Nanobody variants against a HicB-like antitoxin domain

The target is a HicB-like antitoxin domain-containing protein from the Microgenomates group.

Target sequence: MNHDIIRPMKQNIANYTVVINKEKRTGTKKTCYTAFVPTLGIATDADTLEEVQKEIQSLIQFHLECLVSEGEKIQIEDNNVLVARSQVSLPHNAQIATN

Starting nanobody, numbered sequentially along the chain: QVQLVESGGGLVQAGGSLRLSCAASGRTFSIFAMGWFRQAPGKEREFVAAIIRRSGYTYYADSVKGRFTISRDNAKNTVYLQMNSLKPEDTAVYYCAAKPGYSGGRGPEDYDYWGQGTQVTVSS

The predicted pose of the binder on its target:
């Protein structure tokens, strides 16, 4: 056994699923990106993919720091969170949204 | 490159209310969050409340939850702290602070920009 590797839980990295959608802003129809973290129930948006990835990471970090500072428990994604895709047949005569 | 100007402090009786304002100017697009800290004589500067610039999420210290409300007017780059049901323990210098977008933590060391502070005094 390697006794030199000790990683206390509170010093470890946590991973969260982030769902990113490329969308169009209401009214302007300019491209934007939304990011949502299901486990924490927080979301943000930005004009580029790079911006939204940085913004959601900052938001996760700040959100968790606030919870810890106030003695609240944080929700960690564990092996009970599964991400899957489902394949379905479209109903007859389905109209597909454009974009 | 961000300047912060607070206003709205003063003297108030216990149970009263005050509203603080903080106007930001300069490179405000680089701000991730704005918030308020306070420092009583002989004590360390403590977190009070913060609001995330883009998403609008709000965060509060337990000592002020239900009594203080942080809000924003993005058109004016201004953040407000509505302080209700004030207690003598709320007496402090209140500082507006702004946090850049890619740094972590909520402690004072993670905020790059600070106002000069405004005194709030709550008499019993």
């Amino acid at each position: 056994m390697n006794h030199d590797i000790i990683r206390p839980m509170k010093q470890n990295i946590a991973n969260y699923t982030v769902v990113i959608n490329k969308e169009k802003r209401t009214g302007t129809k300019k491209t934007c990106y939304t990011a949502f973290v299901p486990t924490l129930g927080i979301a943000t948006d930005a004009d580029t993919l790079e911006e939204v990835q940085k913004e959601i990471q900052s938001l996760i970090q700040f959100h968790l720091e606030c919870l810890v500072s106030e003695g609240e428990k944080i929700q960690i994604e564990d092996n009970n969170v599964l991400v899957a895709r489902s394949q379905v047949s479209l109903p007859h005569n389905a109209q597909i949204a454009t974009n | 490159q961000v300047q912060l100007v607070e206003s709205g402090g003063g003297l108030v009786q216990a149970g009263g209310s005050l509203r603080l304002s903080c106007a930001a100017s300069g490179r405000t697009f680089s701000i991730f969050a704005m918030g308020w800290f306070r420092q009583a004589p002989g004590k360390e500067r403590e977190f009070v409340a913060a609001i995330i610039r883009r998403s609008g999420y709000t965060y509060y210290a337990d000592s002020v939850k239900g009594r203080f409300t942080i809000s924003r007017d993005n058109a004016k780059n201004t953040v407000y702290l509505q302080m209700n049901s004030l207690k003598p323990e709320d007496t402090a210098v209140y500082y507006c602070a702004a946090k850049p977008g890619y740094s972590g933590g909520r402690g004072p060391e993670d905020y790059d920009y600070w106002g000069q502070g405004t005194q709030v005094t709550v008499s019993s």

All structures and binding outcomes here come from computation, not measurement.

1. What do I52N, S55D and G105R do together? The binder's I52 rests against target L59 and F62, while its S55 grazes target A43, T44 and L59, and its G105 grazes F62 and E65. The variant is expected to reduce affinity, so the starting design remains the incumbent, the best so far. No reliable pose emerges. A polar asparagine may suit that hydrophobic patch poorly, though any of the edits could be responsible.

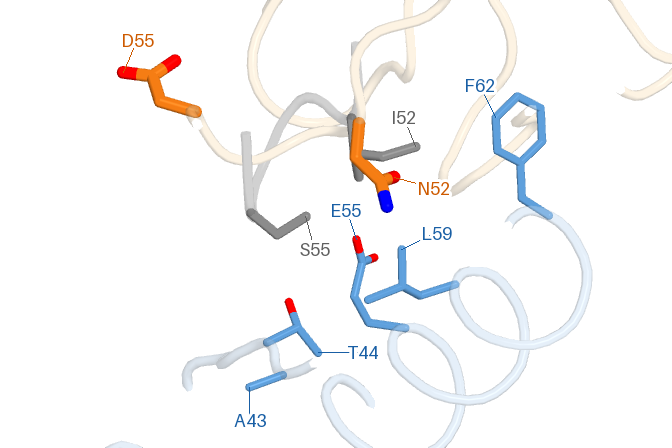
I52N and S55D overlaid on the earlier pose near target A43, T44, L59 and F62, with old side chains gray, new ones orange and target residues blue. Throughout, dashed lines are the polar contacts of just the one model drawn; the discussion ignores those that don't recur across predictions.

2. How does the binder respond to Y59V, G101Y and R106Y? Its Y59 lies against target F62, H63 and C66, hydrogen bonding to H63, and its G101 brushes S58. Its R106 contacts target F62, C66, S69 and E70, with a hydrogen bond to S69 and a salt bridge to E70. Affinity is expected to fall, and the pose is uncertain. Valine cannot make the hydrogen bond, nor tyrosine the salt bridge, which may explain the decline.

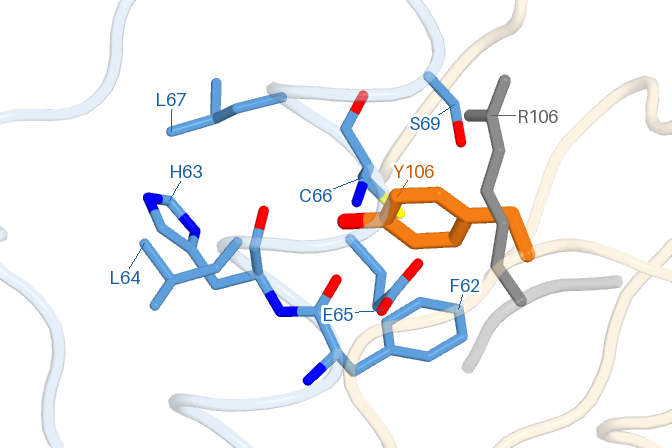
R106Y overlaid on the earlier pose near target F62, E65, C66 and S69.

3. What about I52L with K99I? Both original binder residues touch the target's F62, and I52 also reaches L59. The pair is expected to reduce affinity and is dropped. With no dependable pose, the cause is unclear. Leucine is about as hydrophobic as isoleucine but branches farther from the backbone, so fit could matter.

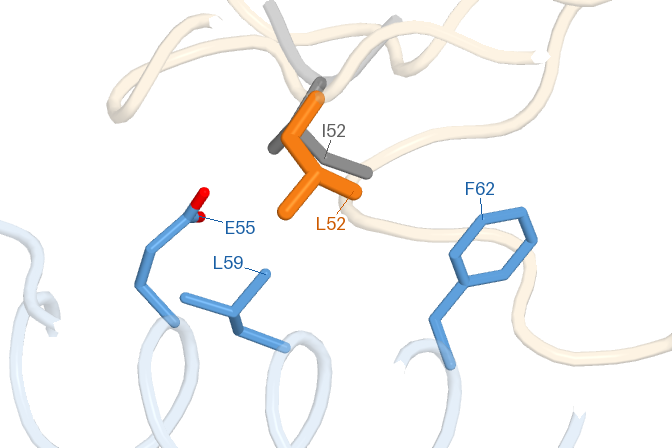
I52L overlaid on the earlier pose beside target E55, L59 and F62.

4. And if I52L is paired with G101S? The binder's I52 sits on target L59 and F62, whereas its G101 only skims S58. This variant, too, is expected to reduce affinity, and it cannot be placed with confidence. Suspicion falls on I52L, the edit shared with the previous variant.

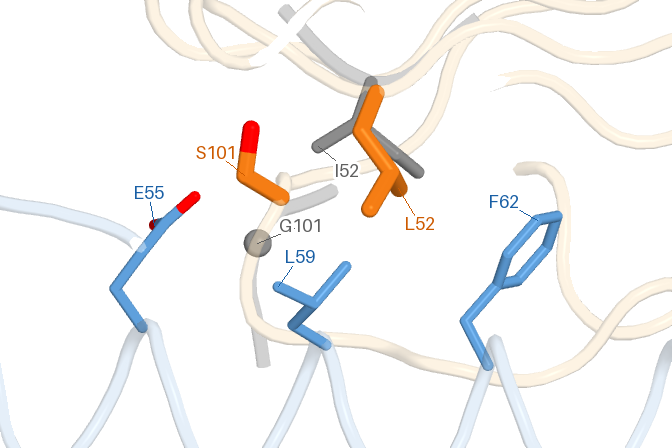
I52L and G101S overlaid on the earlier pose near target E55, L59 and F62.

5. What happens with I52Y, G101S and G104L? These replace the binder's isoleucine over target L59 and F62, and two glycines that lightly touch target S58 and Q61. Lower affinity is expected, and the incumbent stays. No trustworthy pose results. Tyrosine may be too large for the site, or the CDR3 loop may need the freedom that glycine gives it.

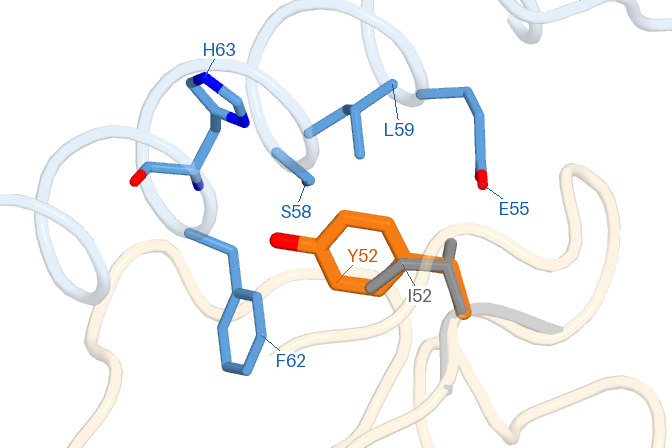
I52Y overlaid on the earlier pose among target E55, S58, L59, F62 and H63.

6. How do F32Y, Y59H and G104L fare? The binder's F32 nestles among E55, S58, L59 and F62 on the target's helix. Its Y59 covers target F62, H63 and C66, and its G104 grazes Q61. Together the edits are expected to reduce affinity, and the binding mode is unresolved. Both aromatic positions become more polar, possibly a poor match for the surface around target F62.

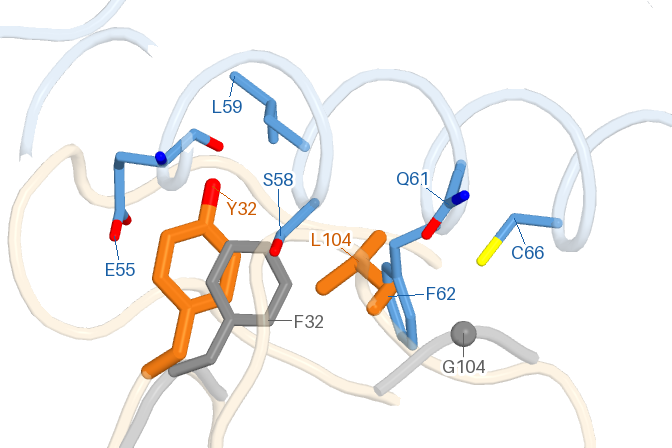
F32Y and G104L overlaid on the earlier pose near target E55, S58, L59, Q61 and F62.

7. What comes of F29S and P100E? Neither the binder's F29, in CDR1, nor its P100, in CDR3, keeps steady contact with the target. The variant is expected to enhance affinity and becomes the incumbent, carrying both edits forward. The new residues make no lasting contact either, so direct interactions do not explain the gain. A change in loop shape is one possibility.

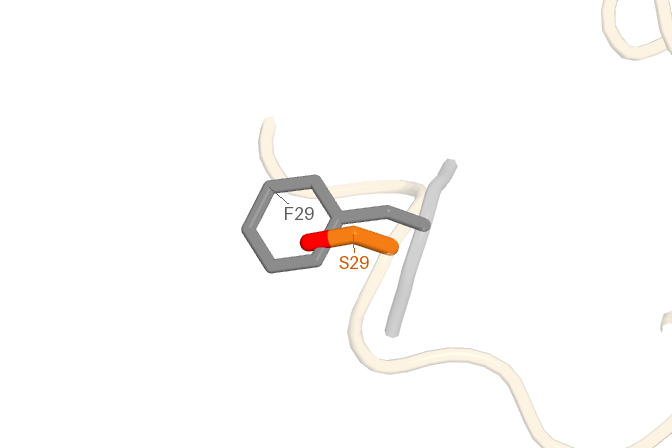
F29S, with no target residue close enough to be drawn.

8. What do I52L and E109K do in this background? The binder's I52 still lies on target L59 and F62, and its E109 has no regular partner on the target. A large reduction in affinity is expected, with no convincing pose. The charge reversal could act indirectly, but I52L is again present and is the edit that alters a direct contact.

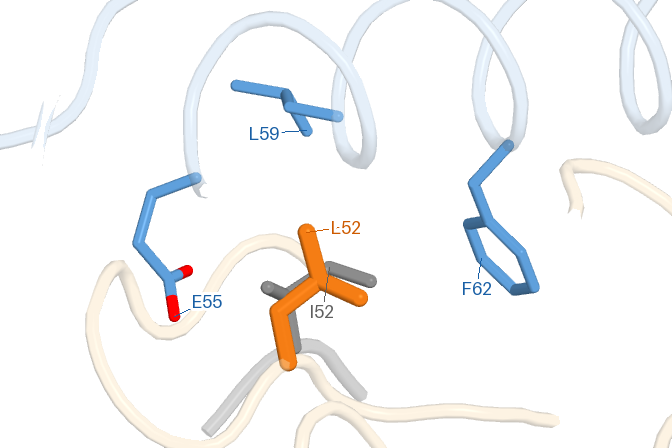
I52L beside target E55, L59 and F62.

9. How does the pair I52L and G101S behave on the current incumbent? Binder I52 contacts target L59 and F62, and the backbone of binder G101 now hydrogen bonds to target S58. The pair is expected to reduce affinity sharply, and the pose is again uncertain. The loss in both backgrounds fits a preference for isoleucine's shape, although serine could also disturb the loop.

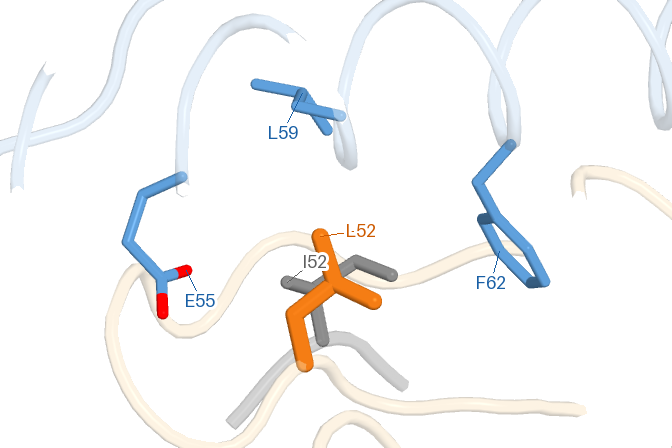
I52L with target E55, L59 and F62.

10. What is the effect of K99Y with G105L? The binder's K99 leans on target F62, and the backbone of its G105 hydrogen bonds to target E65. Affinity is expected to drop steeply, so neither edit is kept. No reliable pose is found. The tyrosine ring might crowd target F62, or leucine might distort the loop where glycine approaches the helix.

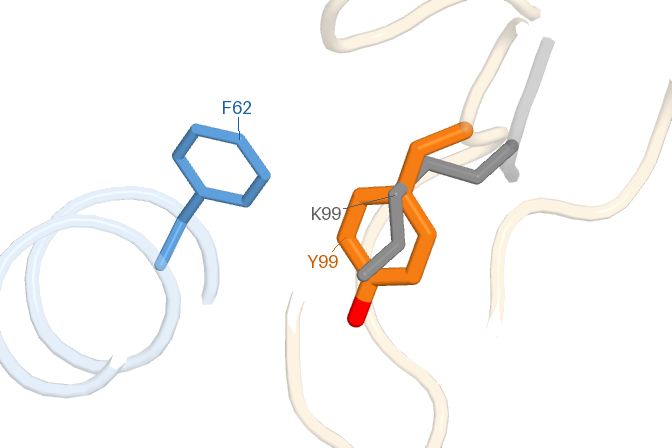
K99Y next to target F62.

11. What about K99I, G101S and E109K together? Binder K99 touches target F62, binder G101 makes its backbone hydrogen bond to target S58, and binder E109 has no steady contact. This variant is expected to enhance affinity greatly, and all three edits enter the new incumbent. The binder's I99 keeps the contact with target F62, while S101 and K109 make no consistent contact. Its Y102 gains target Q61 and F62, and its R106 leaves F62.

Isoleucine plausibly suits an aromatic neighbor better than charged lysine does, and CDR3 appears to resettle, but no single edit can take the credit. Each of the three previously lost when paired with I52L, which strengthens the case against that leucine.

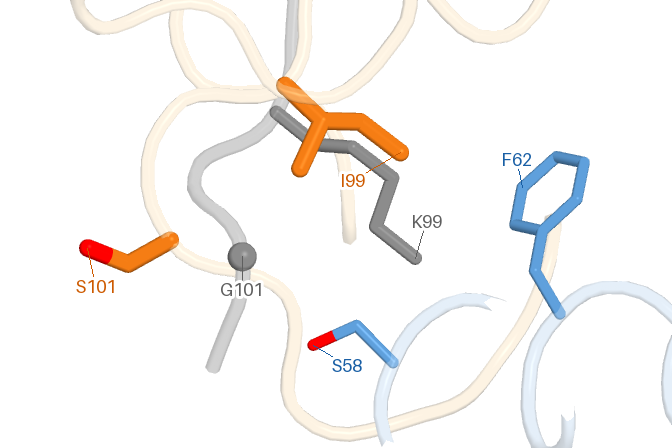
K99I and G101S with target S58 and F62.

12. How do I52A, R106F and Y111L play out? The binder's I52 meets target L59 and F62, its R106 touches C66 and forms a salt bridge with E70, and its Y111 just reaches F62. They are expected to reduce affinity substantially, leaving no dependable pose. Alanine probably leaves a gap over the hydrophobic patch, and phenylalanine cannot pair with the glutamate's charge.

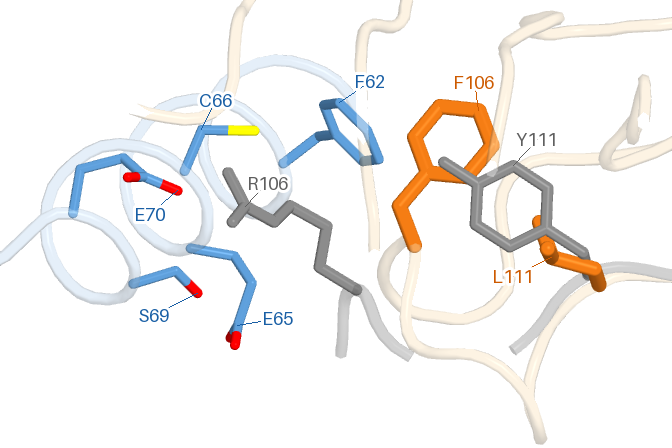
R106F and Y111L overlaid on the earlier pose near target F62, E65, C66, S69 and E70.

13. What follows from S55G and Y59P? Binder S55 now rests on target T44, and binder Y59 spans target F62, H63 and C66, hydrogen bonding to H63. The expected result is much lower affinity, so the incumbent holds. The binder's G55 only skims target A43, T44 and D45, and its P59 keeps F62 and C66 but loses H63.

The effects spread. Binder R54 gains contacts with target T44 and D45 and a salt bridge to D47, but both it and binder F32 lose target E55. Binder Y57 also loses its hydrogen bond to the target's A43 backbone. Proline may distort the strand that supports CDR2, with glycine loosening the loop further.

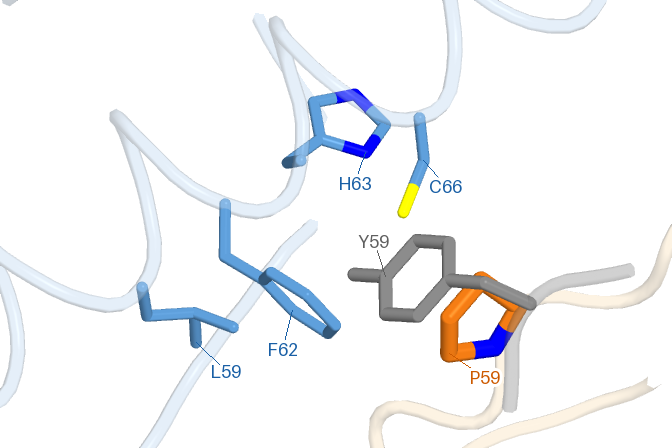
Y59P with target L59, F62, H63 and C66.

14. What do S29D, G105L and R106P change? The binder's S29 has no steady target contact, its G105 brushes target F62 and E65, and its R106 holds target C66 and E70. The combination is expected to reduce affinity by a wide margin. The pose shifts, none of the new residues keeps a stable contact, and binder S55 leaves target T44. Losing the salt bridge while stiffening CDR3 may unseat the binder.

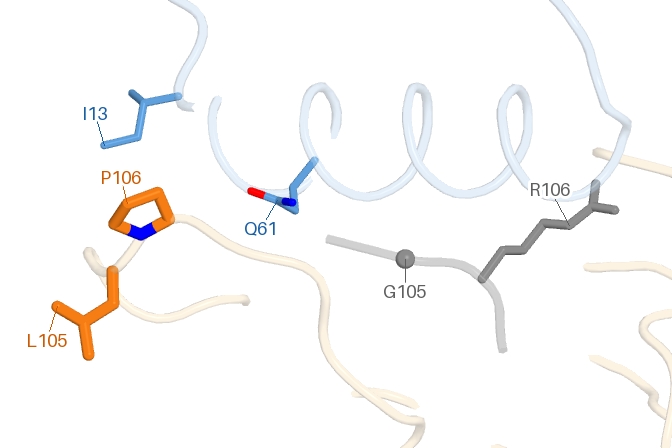
R106P and G105L near target I13 and Q61, with the old binder overlaid on the new pose.

15. How does the interface take S55D, Y57F and Y102L? Binder S55 touches target T44, and binder Y57 lies on target I42 and L59 while hydrogen bonding to the A43 backbone. Binder Y102 covers target S58, Q61 and F62. A major loss of affinity is expected, and no pose is well supported. Phenylalanine lacks the hydroxyl that likely bonds to the target's strand, and aspartate may be repelled by the nearby target D45.

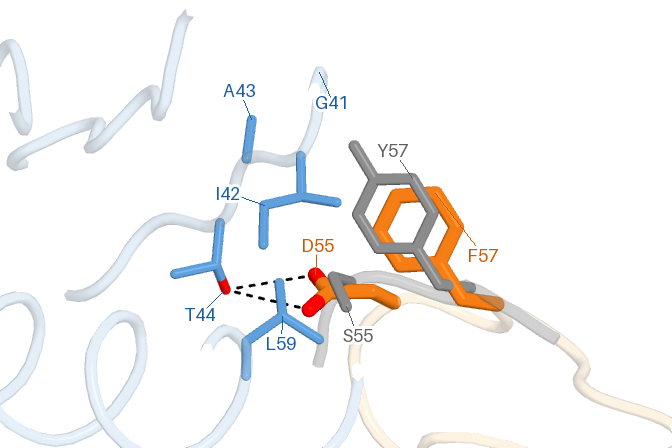
Y57F and S55D with target G41, I42, A43, T44 and L59.

16. What happens under F32Y, G105L and R106L? The binder's F32 contacts target E55, S58, L59 and F62, its G105 grazes F62 and E65, and its R106 reaches C66 and E70. These edits are expected to reduce affinity markedly, and the variant has no settled pose. As with every replacement tried for R106, the positive charge facing target E70 disappears, a plausible contributor.

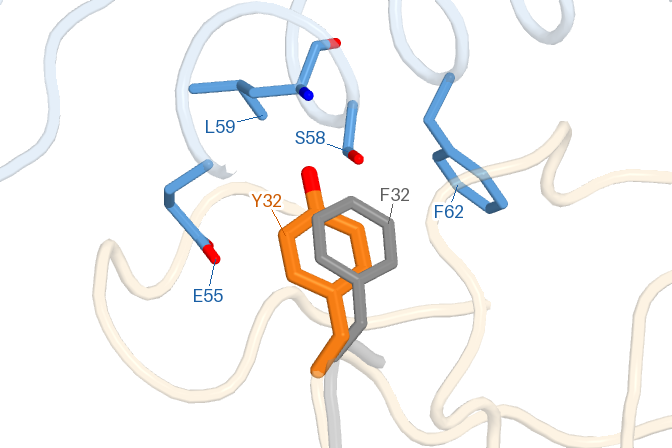
F32Y overlaid on the earlier pose among target E55, S58, L59 and F62.

17. What about F32L, Y59L and Y102N? All three original binder rings touch target F62, with F32 extending toward target E55, Y59 toward H63 and C66, and Y102 toward Q61. Affinity is expected to be far lower, and the placement is unreliable. Smaller side chains probably cover the helix less well, though their individual costs cannot be separated.

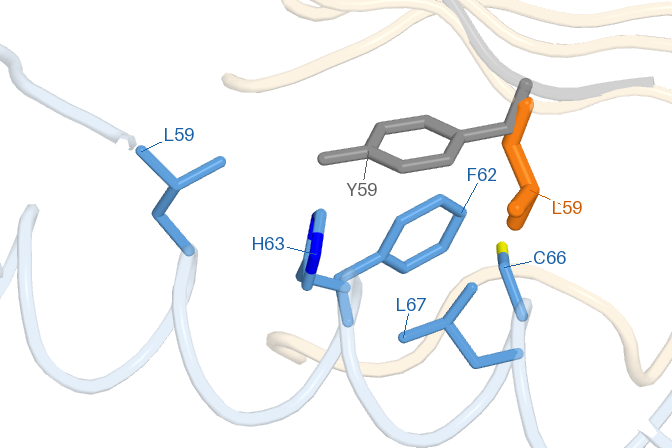
Y59L overlaid on the earlier pose near target L59, F62, H63 and C66.

18. How do R54K and G105F compare with the incumbent? Binder R54 hydrogen bonds to the target's D45 backbone and touches A46 and E55, close to the like-charged target R25. Binder G105 lightly meets target F62 and E65. The pair is expected to reduce affinity considerably and is not kept. Binder K54 retains D45 and E55 but loses A46, while F105 settles against target F62, E65 and C66.

The binder's Y59 and K65 gain target E70, and its Y102 hydrogen bonds to target E65. However, its F32 and A50 lose target F62, and Y59 loses its hydrogen bond to H63. The added ring may win peripheral contacts at the expense of the central fit.

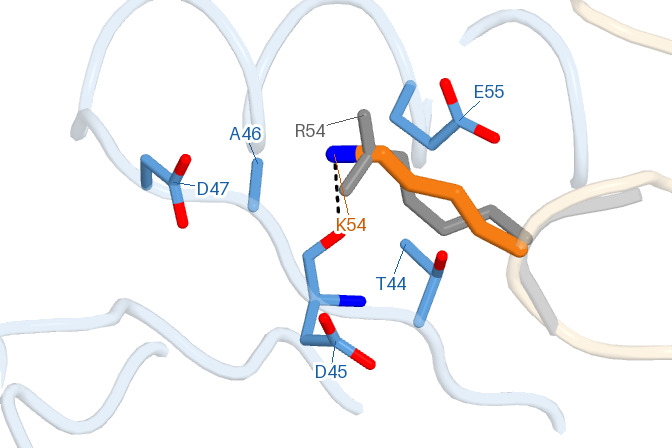
R54K with target T44, D45, A46, D47 and E55.

The best design overall is variant 11, which carries F29S, K99I, P100E, G101S and E109K. Its interface is predicted with confidence, and it is expected to have much higher affinity than the start.

Final sequence: QVQLVESGGGLVQAGGSLRLSCAASGRTSSIFAMGWFRQAPGKEREFVAAIIRRSGYTYYADSVKGRFTISRDNAKNTVYLQMNSLKPEDTAVYYCAAIESYSGGRGPKDYDYWGQGTQVTVSS

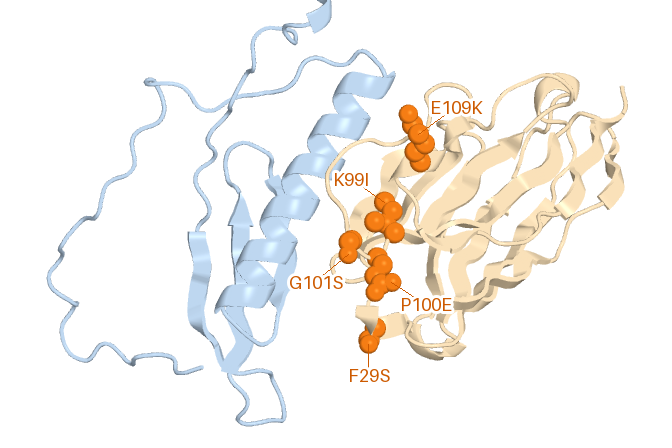
The whole final complex, with the target pale blue, the binder pale orange and side chains that differ from the start as orange spheres.

The predictions favor a close hydrophobic fit around the target's helical L59 and F62. The binder supplies it through aromatic rings at F32, Y59 and Y102, a small A50, and isoleucines at 52 and 99. Polar contacts frame this center. Binder R54 and Y57 hydrogen bond to the target's strand backbone at D45 and A43, with S55 against T44, and binder Y59 bonds to target H63. Positive side chains at binder R106 and K65 pair with target E70 and E72.

Since edits always came in groups, the cautions are inferences. The predictions favor keeping I52, even over leucine, and preserving the rings and R106. They disfavor bulk at G104 or G105, proline at binder 59 or 106, and aspartate at binder 55. The modelled gains come from leaving those positions intact while changing F29 and parts of CDR3, mostly at residues with little direct contact with the target.